# Mutating a minibinder against a Rhodospirillales UPF0102 protein

Our target is the UPF0102 protein SAMN05421779_104404 from Rhodospirillales.

Target sequence: MIETPPTADSKGRRAENVAALTLRFLGWQIEARRFTSGRGSGAGEVDLVARKGPVLAFIEVKARPTTTEALEAVTADQRQRIARAAEGWIAKHPSDAQAQIRFDVIAVPASGRPLHLADAWRPEPEDSAKPRERWRGFAQNT

Starting binder: DDDEDDVYESLDPKEKKVYKKFASIKEELKKIFKAKGKKAKKKKKEKSSEVEALVDAIIDKLADILFDLFWIYLQKLMSQ

This is the structural model for those sequences.
């Protein structure tokens, strides 16, 4: 409808930019945006990779009014792709196997402040004793 | 790489100025509390790691408060 020649992704990218701005202000270091890993059909993908202290978070951003709706918008297929991105990250950065691996969601509502849901979900399938046991100790009920 | 520029390019000039002002305040407060933490570690009255954790927690809380204020002010600018 509207022509946007110089900033082709500007509308679609504002939610990610707002999330990154929020994270940086709150002391997070953005390690990567739109990180992909691996080759072929086993590739992973995640919106943001961010670090704060011992935590390394793989973060999906959803333009939704609540964290509940944002979490619901992260499909099972996306969770698998994000988990693969985390595995690929560790393969490329082996020292980060020592980090507290976390999977977060940021909801970016149309109005109001971005909402960061820490430890939003955990990978289900392969339960090999790895960073998952570290992040599995984090209770979502508290 | 280009992520820093993307953040600033998604904000108009007034929004960038407000963000920088609040970020500057945050950085000044961080420096103050880090300096006080170093004095506490030098005196060795408390465990060194406990003081560091307390300083970091205080900085995190201040950053949360400053971000909330920034966001409120930003919404006022966008209503113009």
């Amino acid at each position: 409808m509207i022509e946007t020649p110089p900033t082709a992704d500007s509308k679609g990218r504002r939610a990610e930019n707002v999330a990154a701005l929020t994270l940086r202000f709150l002391g997070w270091q953005i390690e990567a945006r739109r990180f992909t890993s691996g080759r072929g059909s086993g590739a992973g993908e995640v919106d943001l990779v961010a670090r704060k202290g011992p935590v390394l978070a793989f973060i999906e951003v959803k333009a939704r009014p609540t964290t509940t709706e944002a979490l619901e918008a992260v499909t099972a297929d996306q969770r698998q792709r994000i988990a693969r991105a985390a595995e690929g990250w560790i393969a490329k950065h082996p020292s980060d196997a020592q980090a507290q691996i976390r999977f977060d969601v940021i909801a970016v509502p149309a109005s109001g402040r971005p909402l960061h849901l820490a430890d939003a979900w955990r990978p289900e399938p392969e339960d090999s004793a790895k960073p998952r046991e570290r992040w599995r100790g984090f209770a979502q009920n508290t | 790489d280009d992520d820093e520029d993307d953040v600033y390019e998604s904000l108009d000039p007034k929004e960038k100025k407000v963000y920088k002002k609040f970020a500057s305040i945050k950085e000044e407060l961080k420096k103050i509390f880090k300096a006080k933490g170093k004095k506490a570690k030098k005196k060795k009255k408390e465990k060194s790691s406990e003081v560091e954790a307390l300083v970091d927690a205080i900085i995190d809380k201040l950053a949360d408060i400053l971000f909330d204020l920034f966001w409120i002010y930003l919404q006022k600018l966008m209503s113009q």

Every structure and binding effect we discuss is predicted by computer, not measured.

## Trial 1: D3→R + D6→L + A23→L + Q75→M

We first examine binding for D3→R + D6→L + A23→L + Q75→M, and the prediction is parity with the running best, our starting design. All four original residues only graze the target. The binder's new L23 settles against the target's F25, but R3 finds no lasting partner, and L6 and M75 stay peripheral. The added hydrophobic contact brings no net benefit in this company, so we keep none of these mutations.

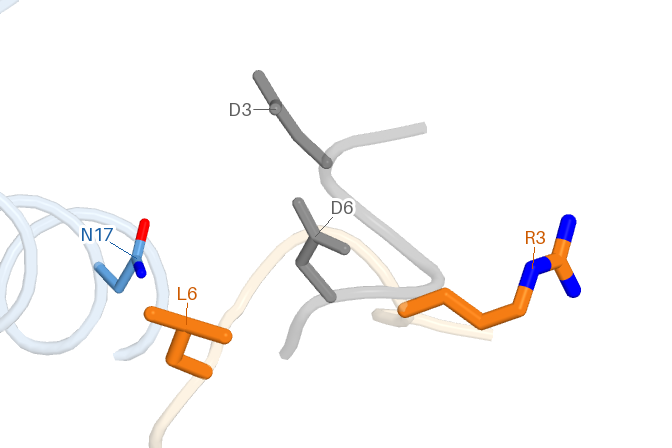
D3→R + D6→L near target N17, with the old binder overlaid on the new pose, old side chains gray, new ones orange and target residues blue. In every panel, a dashed line is a polar contact in that particular model; only those that persist from model to model count as bonds in the text.

## Trial 2: A63→R

With A63→R, the binder is predicted to hold the target more loosely. A63, on the binder's third helix, lies just within reach of the target's F25 and L26. A long, charged arginine probably fits poorly beside these hydrophobic residues, although the variant has no reliable bound structure to confirm it.

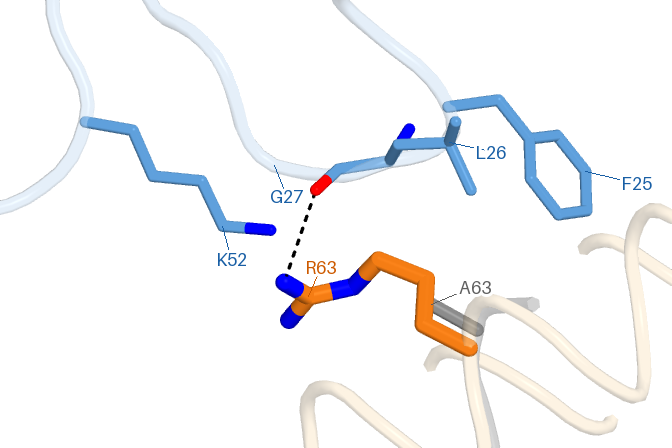
A63→R among target residues F25, L26, G27 and K52.

## Trial 3: D60→Q

Next comes D60→Q, which weakens predicted affinity. The binder's D60 forms a salt bridge with the target's K52. Glutamine can make hydrogen bonds but carries no negative charge, so losing that pairing is the likely cost. Where the variant sits is uncertain.

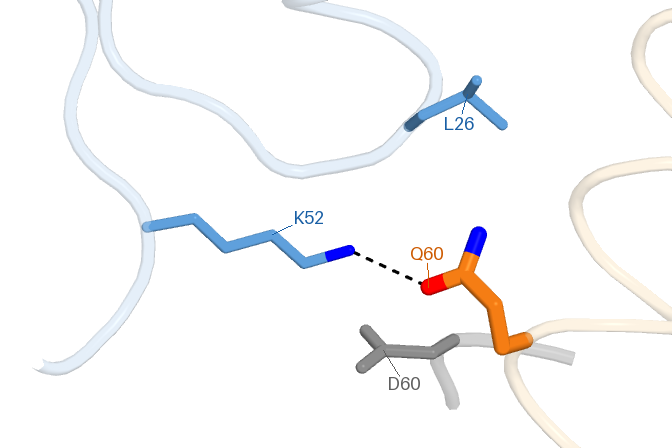
D60→Q with target L26 and K52.

## Trial 4: D3→E

When we examine D3→E, computed binding is level with the running best. D3, on the binder's first helix, only brushes the target's R13 and R33, and the longer glutamate holds neither steadily. Elsewhere, the binder's D68 nestles closer against the target's R113, without evident benefit. We stay with the starting design.

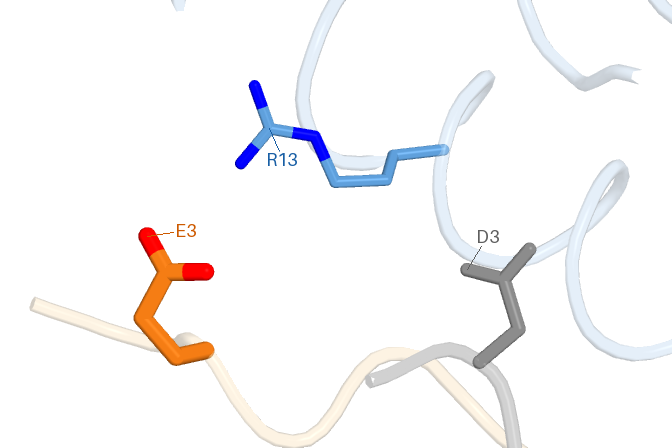
D3→E near target R13, with the old binder overlaid on the new pose.

## Trial 5: E4→D + D6→N + E15→A + Y19→R

As for E4→D + D6→N + E15→A + Y19→R, this variant is expected to bind more loosely. The three original acidic residues have little or no contact with the target, whereas the binder's Y19 lies against the target's L21 and F25. Putting a charge on that hydrophobic surface is the natural suspect, but with simultaneous mutations and no dependable placement, we cannot single it out.

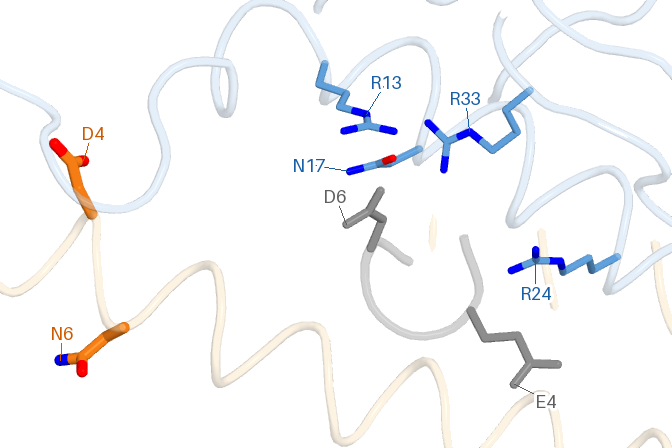
E4→D + D6→N overlaid on the earlier pose, with target R13, N17, R24 and R33.

## Trial 6: V7→L

Consider V7→L, which leaves predicted affinity about where it is. The binder's valine rests on the target's L21, and leucine, one carbon larger, also reaches the target's N17 and V18. The wider contact does not translate into a gain, and the running best stands.

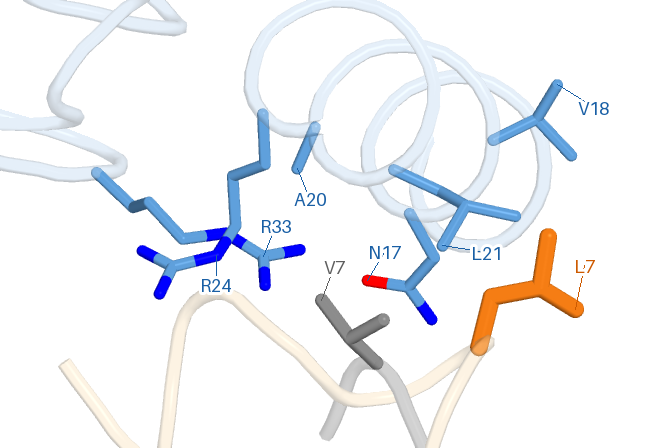
V7→L with target residues including N17, V18, A20 and L21.

## Trial 7: L11→K + E15→L + Y19→F + D64→L

We look at binding for L11→K + E15→L + Y19→F + D64→L, and the prediction is a loss relative to the running best. The binder's L11 and Y19 both cover the target's L21. Lysine brings a charge to that spot, while phenylalanine keeps the ring and drops the hydroxyl. The other mutations remove acids that make little or no target contact here. No clear binding arrangement emerges, so the blame stays unassigned.

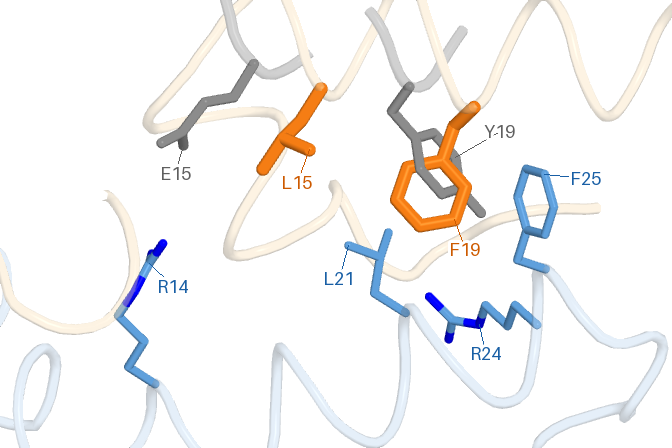
Y19→F + E15→L overlaid on the earlier pose, with target R14, L21, R24 and F25.

## Trial 8: Y19→R + A23→P + L66→E + D68→Q

With Y19→R + A23→P + L66→E + D68→Q, modelled binding is looser. The new contacts are unresolved, but each mutation offers a plausible reason. The binder's Y19 and L66 both lean on the target's F25, and both become charged. Proline tends to disrupt a helix, here the binder's second, and Q68 cannot keep the salt bridge to the target's R113.

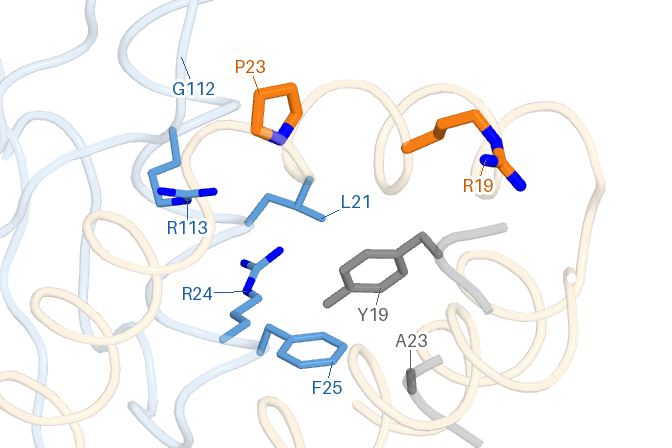
Y19→R + A23→P overlaid on the earlier pose, with target residues including L21, R24 and F25.

## Trial 9: E4→I + V7→L + Y8→L + K26→R

Now take E4→I + V7→L + Y8→L + K26→R, which greatly improves predicted affinity. On the binder's first helix, I4 lies along the target's R24, which E4 only skims. The binder's L7 spreads across the target's N17, A20, L21 and R33, and L8 reaches the target's L21, whereas tyrosine has no stable contact.

The binder's R26 does what lysine does, resting on the target's F25 and hydrogen bonding to its backbone. The binder's A23 also closes in on that residue, while its W71 loses a hydrogen bond to the backbone of the target's G112.

Broader hydrophobic coverage by the first helix is a reasonable explanation, since even arginine offers a nonpolar stem. But V7→L alone makes no difference, so the gain appears to need at least one of its companions. We carry all four forward as the running best.

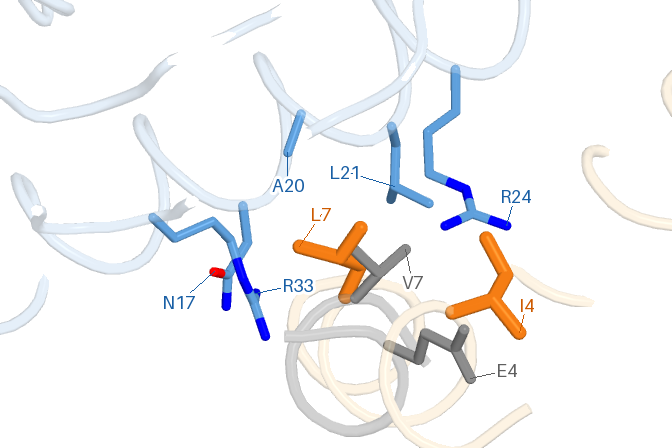
V7→L + E4→I with target N17, A20, L21, R24 and R33.

## Trial 10: A63→W

We examine A63→W, and computed binding shows a large loss against the new running best. The binder's alanine sits lightly beside the target's F25 and L26, and with tryptophan there the complex cannot be placed reliably. Since arginine also does harm, lack of room seems a better explanation than charge alone.

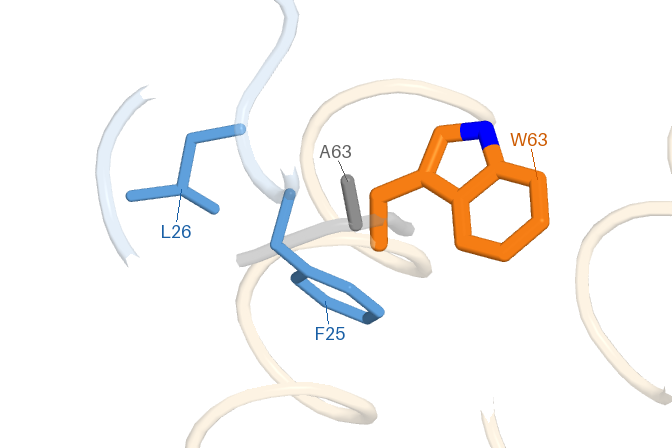
A63→W beside target F25 and L26.

## Trial 11: D12→R + E15→D + A63→I + F67→Y

Carrying D12→R + E15→D + A63→I + F67→Y, the binder is predicted to bind far more loosely. Its D12 and E15 have no regular target partners, but F67 meets the target's T22, F25, L26 and R113. Tyrosine adds a hydroxyl that may be hard to accommodate, and isoleucine again enlarges binder position 63. Either could matter, and we have no trustworthy structure to help us choose.

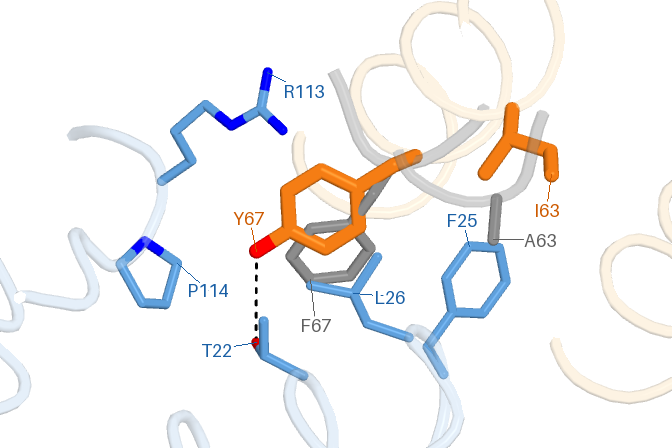
F67→Y + A63→I with target T22, F25, L26, R113 and P114.

## Trial 12: F67→W

Turn to F67→W, which strongly improves predicted affinity. Tryptophan keeps phenylalanine's contacts with the target's T22, F25, L26 and R113, and adds a hydrogen bond to that threonine. Its indole offers a broad nonpolar face and an NH donor, which seems well suited to a hydrophobic patch containing a hydroxyl.

Elsewhere, the binder's D6 gains a salt bridge with the target's R33, and its A23 eases off the target's F25. Here a single mutation earns the credit, and W67 joins the running best.

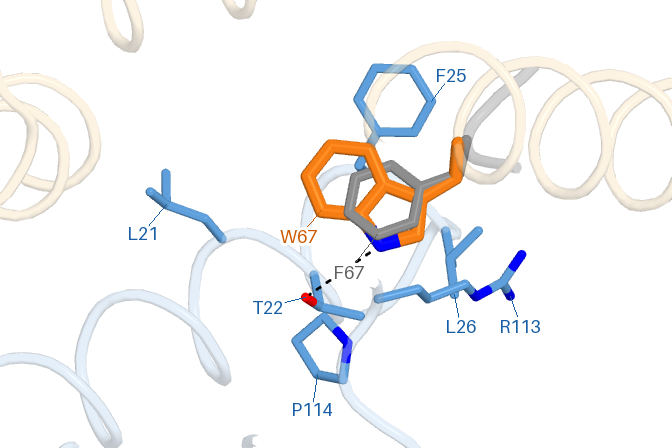
F67→W with target residues including T22, F25, L26 and R113.

## Trial 13: D6→N + S10→A + L11→M + W67→D

For D6→N + S10→A + L11→M + W67→D, the binding prediction is a large loss. Aspartate replaces the binder's broad W67 ring with a small charged group, probably the heaviest cost. However, N6 also gives up the charge that pairs with the target's R33, and the other mutations alter residues touching the target's N17 and L21. The variant's position is too uncertain to tell us more.

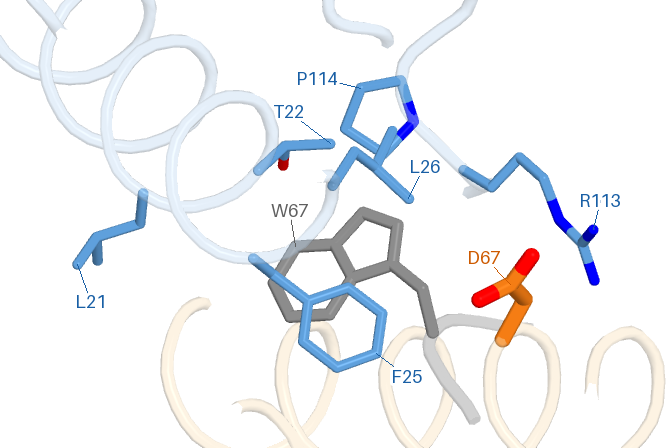
W67→D with target residues including T22, F25, L26 and R113.

## Trial 14: D64→L

With D64→L, we get a looser predicted hold on the target. In the running best, the binder's D64 makes a salt bridge and a backbone hydrogen bond with the target's R113. Leucine trades these for contact with the target's L26. The binder's I4 also comes away from target R24, its D6 loses the bridge to target R33, and its W67 loses the hydrogen bond to target T22. The new hydrophobic contact apparently cannot repay all that.

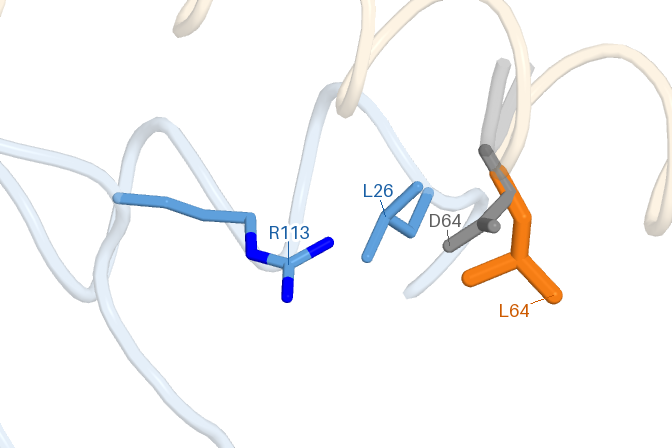
D64→L with target L26 and R113.

## Trial 15: D6→F + I59→A + D60→N + D64→E

Next is D6→F + I59→A + D60→N + D64→E, which sharply weakens predicted affinity. The binder's D6, D60 and D64 form salt bridges with the target's R33, K52 and R113 respectively, and no replacement keeps its bridge. That includes the still negative E64, hinting that reach matters as well as charge.

Binder position 59 has no persistent target contact either way. Other contacts go too: binder L7 with target R33, binder D68's close fit against target R113, and the hydrogen bond from binder W67 to target T22. We cannot divide the loss among the mutations.

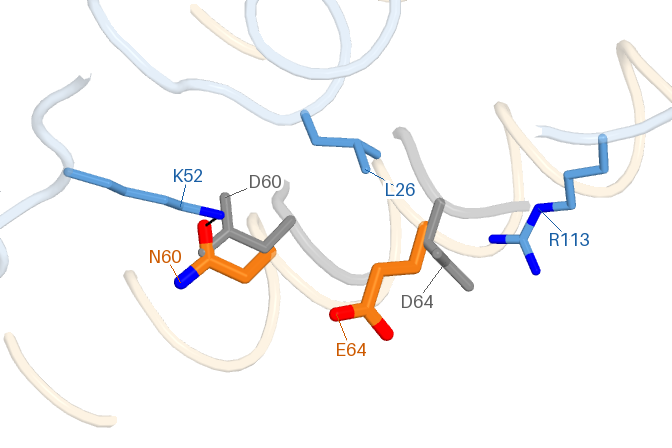
D64→E + D60→N with target L26, K52 and R113.

## Trial 16: E9→Q

We examine E9→Q, and predicted binding matches the running best. Neither side chain at this position on the binder's first helix engages the target steadily, which is probably why removing the charge matters so little. We keep E9.

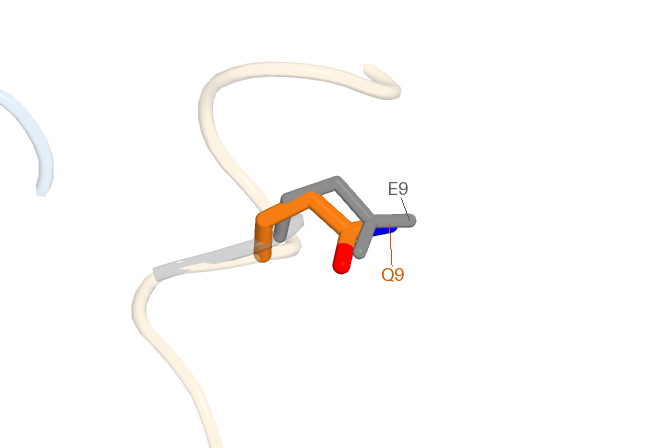
E9→Q, with no target residue close enough to be drawn.

## What this target wants from a binder

The overall best design carries E4→I + V7→L + Y8→L + K26→R + F67→W. Its interface is confidently modelled, and it is predicted to bind far better than the start.

Final binder: DDDIDDLLESLDPKEKKVYKKFASIREELKKIFKAKGKKAKKKKKEKSSEVEALVDAIIDKLADILWDLFWIYLQKLMSQ

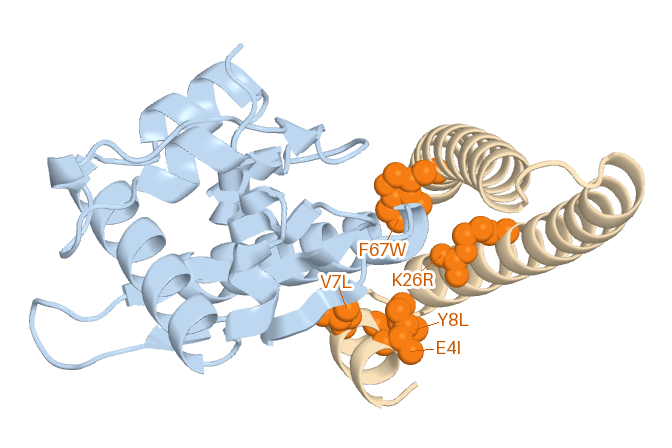
The final complex, with the target pale blue, the binder pale orange and side chains that differ from the start as orange spheres.

The predictions favor hydrophobic cover for the target's helical residues L21 and F25. The binder's L7, L8, L11 and Y19 gather around the leucine, while its Y19, F22, R26, L66 and W67 surround the phenylalanine. Binder I4 extends that cover to target R24, and binder W71 spans target V18 and the loop from G112 to P114. The clearest single gain comes from tryptophan at binder position 67, which combines an aromatic surface with a hydrogen bond to target T22.

Around this core, the predictions favor acids facing the target's positive charges. Binder D60 pairs with target K52, and binder D64 and D68 with target R113; single mutations support keeping D60 and D64. In the final model, binder D3 also pairs with target R24 and R33, binder D6 with target R33, and binder E15 with target R14, though their individual worth is less clear.

The predictions argue against enlarging the binder's A63 or trading a salt bridge for an extra hydrophobic contact. Less directly, because the evidence comes from combined mutations, they also discourage charged side chains at binder positions 11, 19, 66 and 67.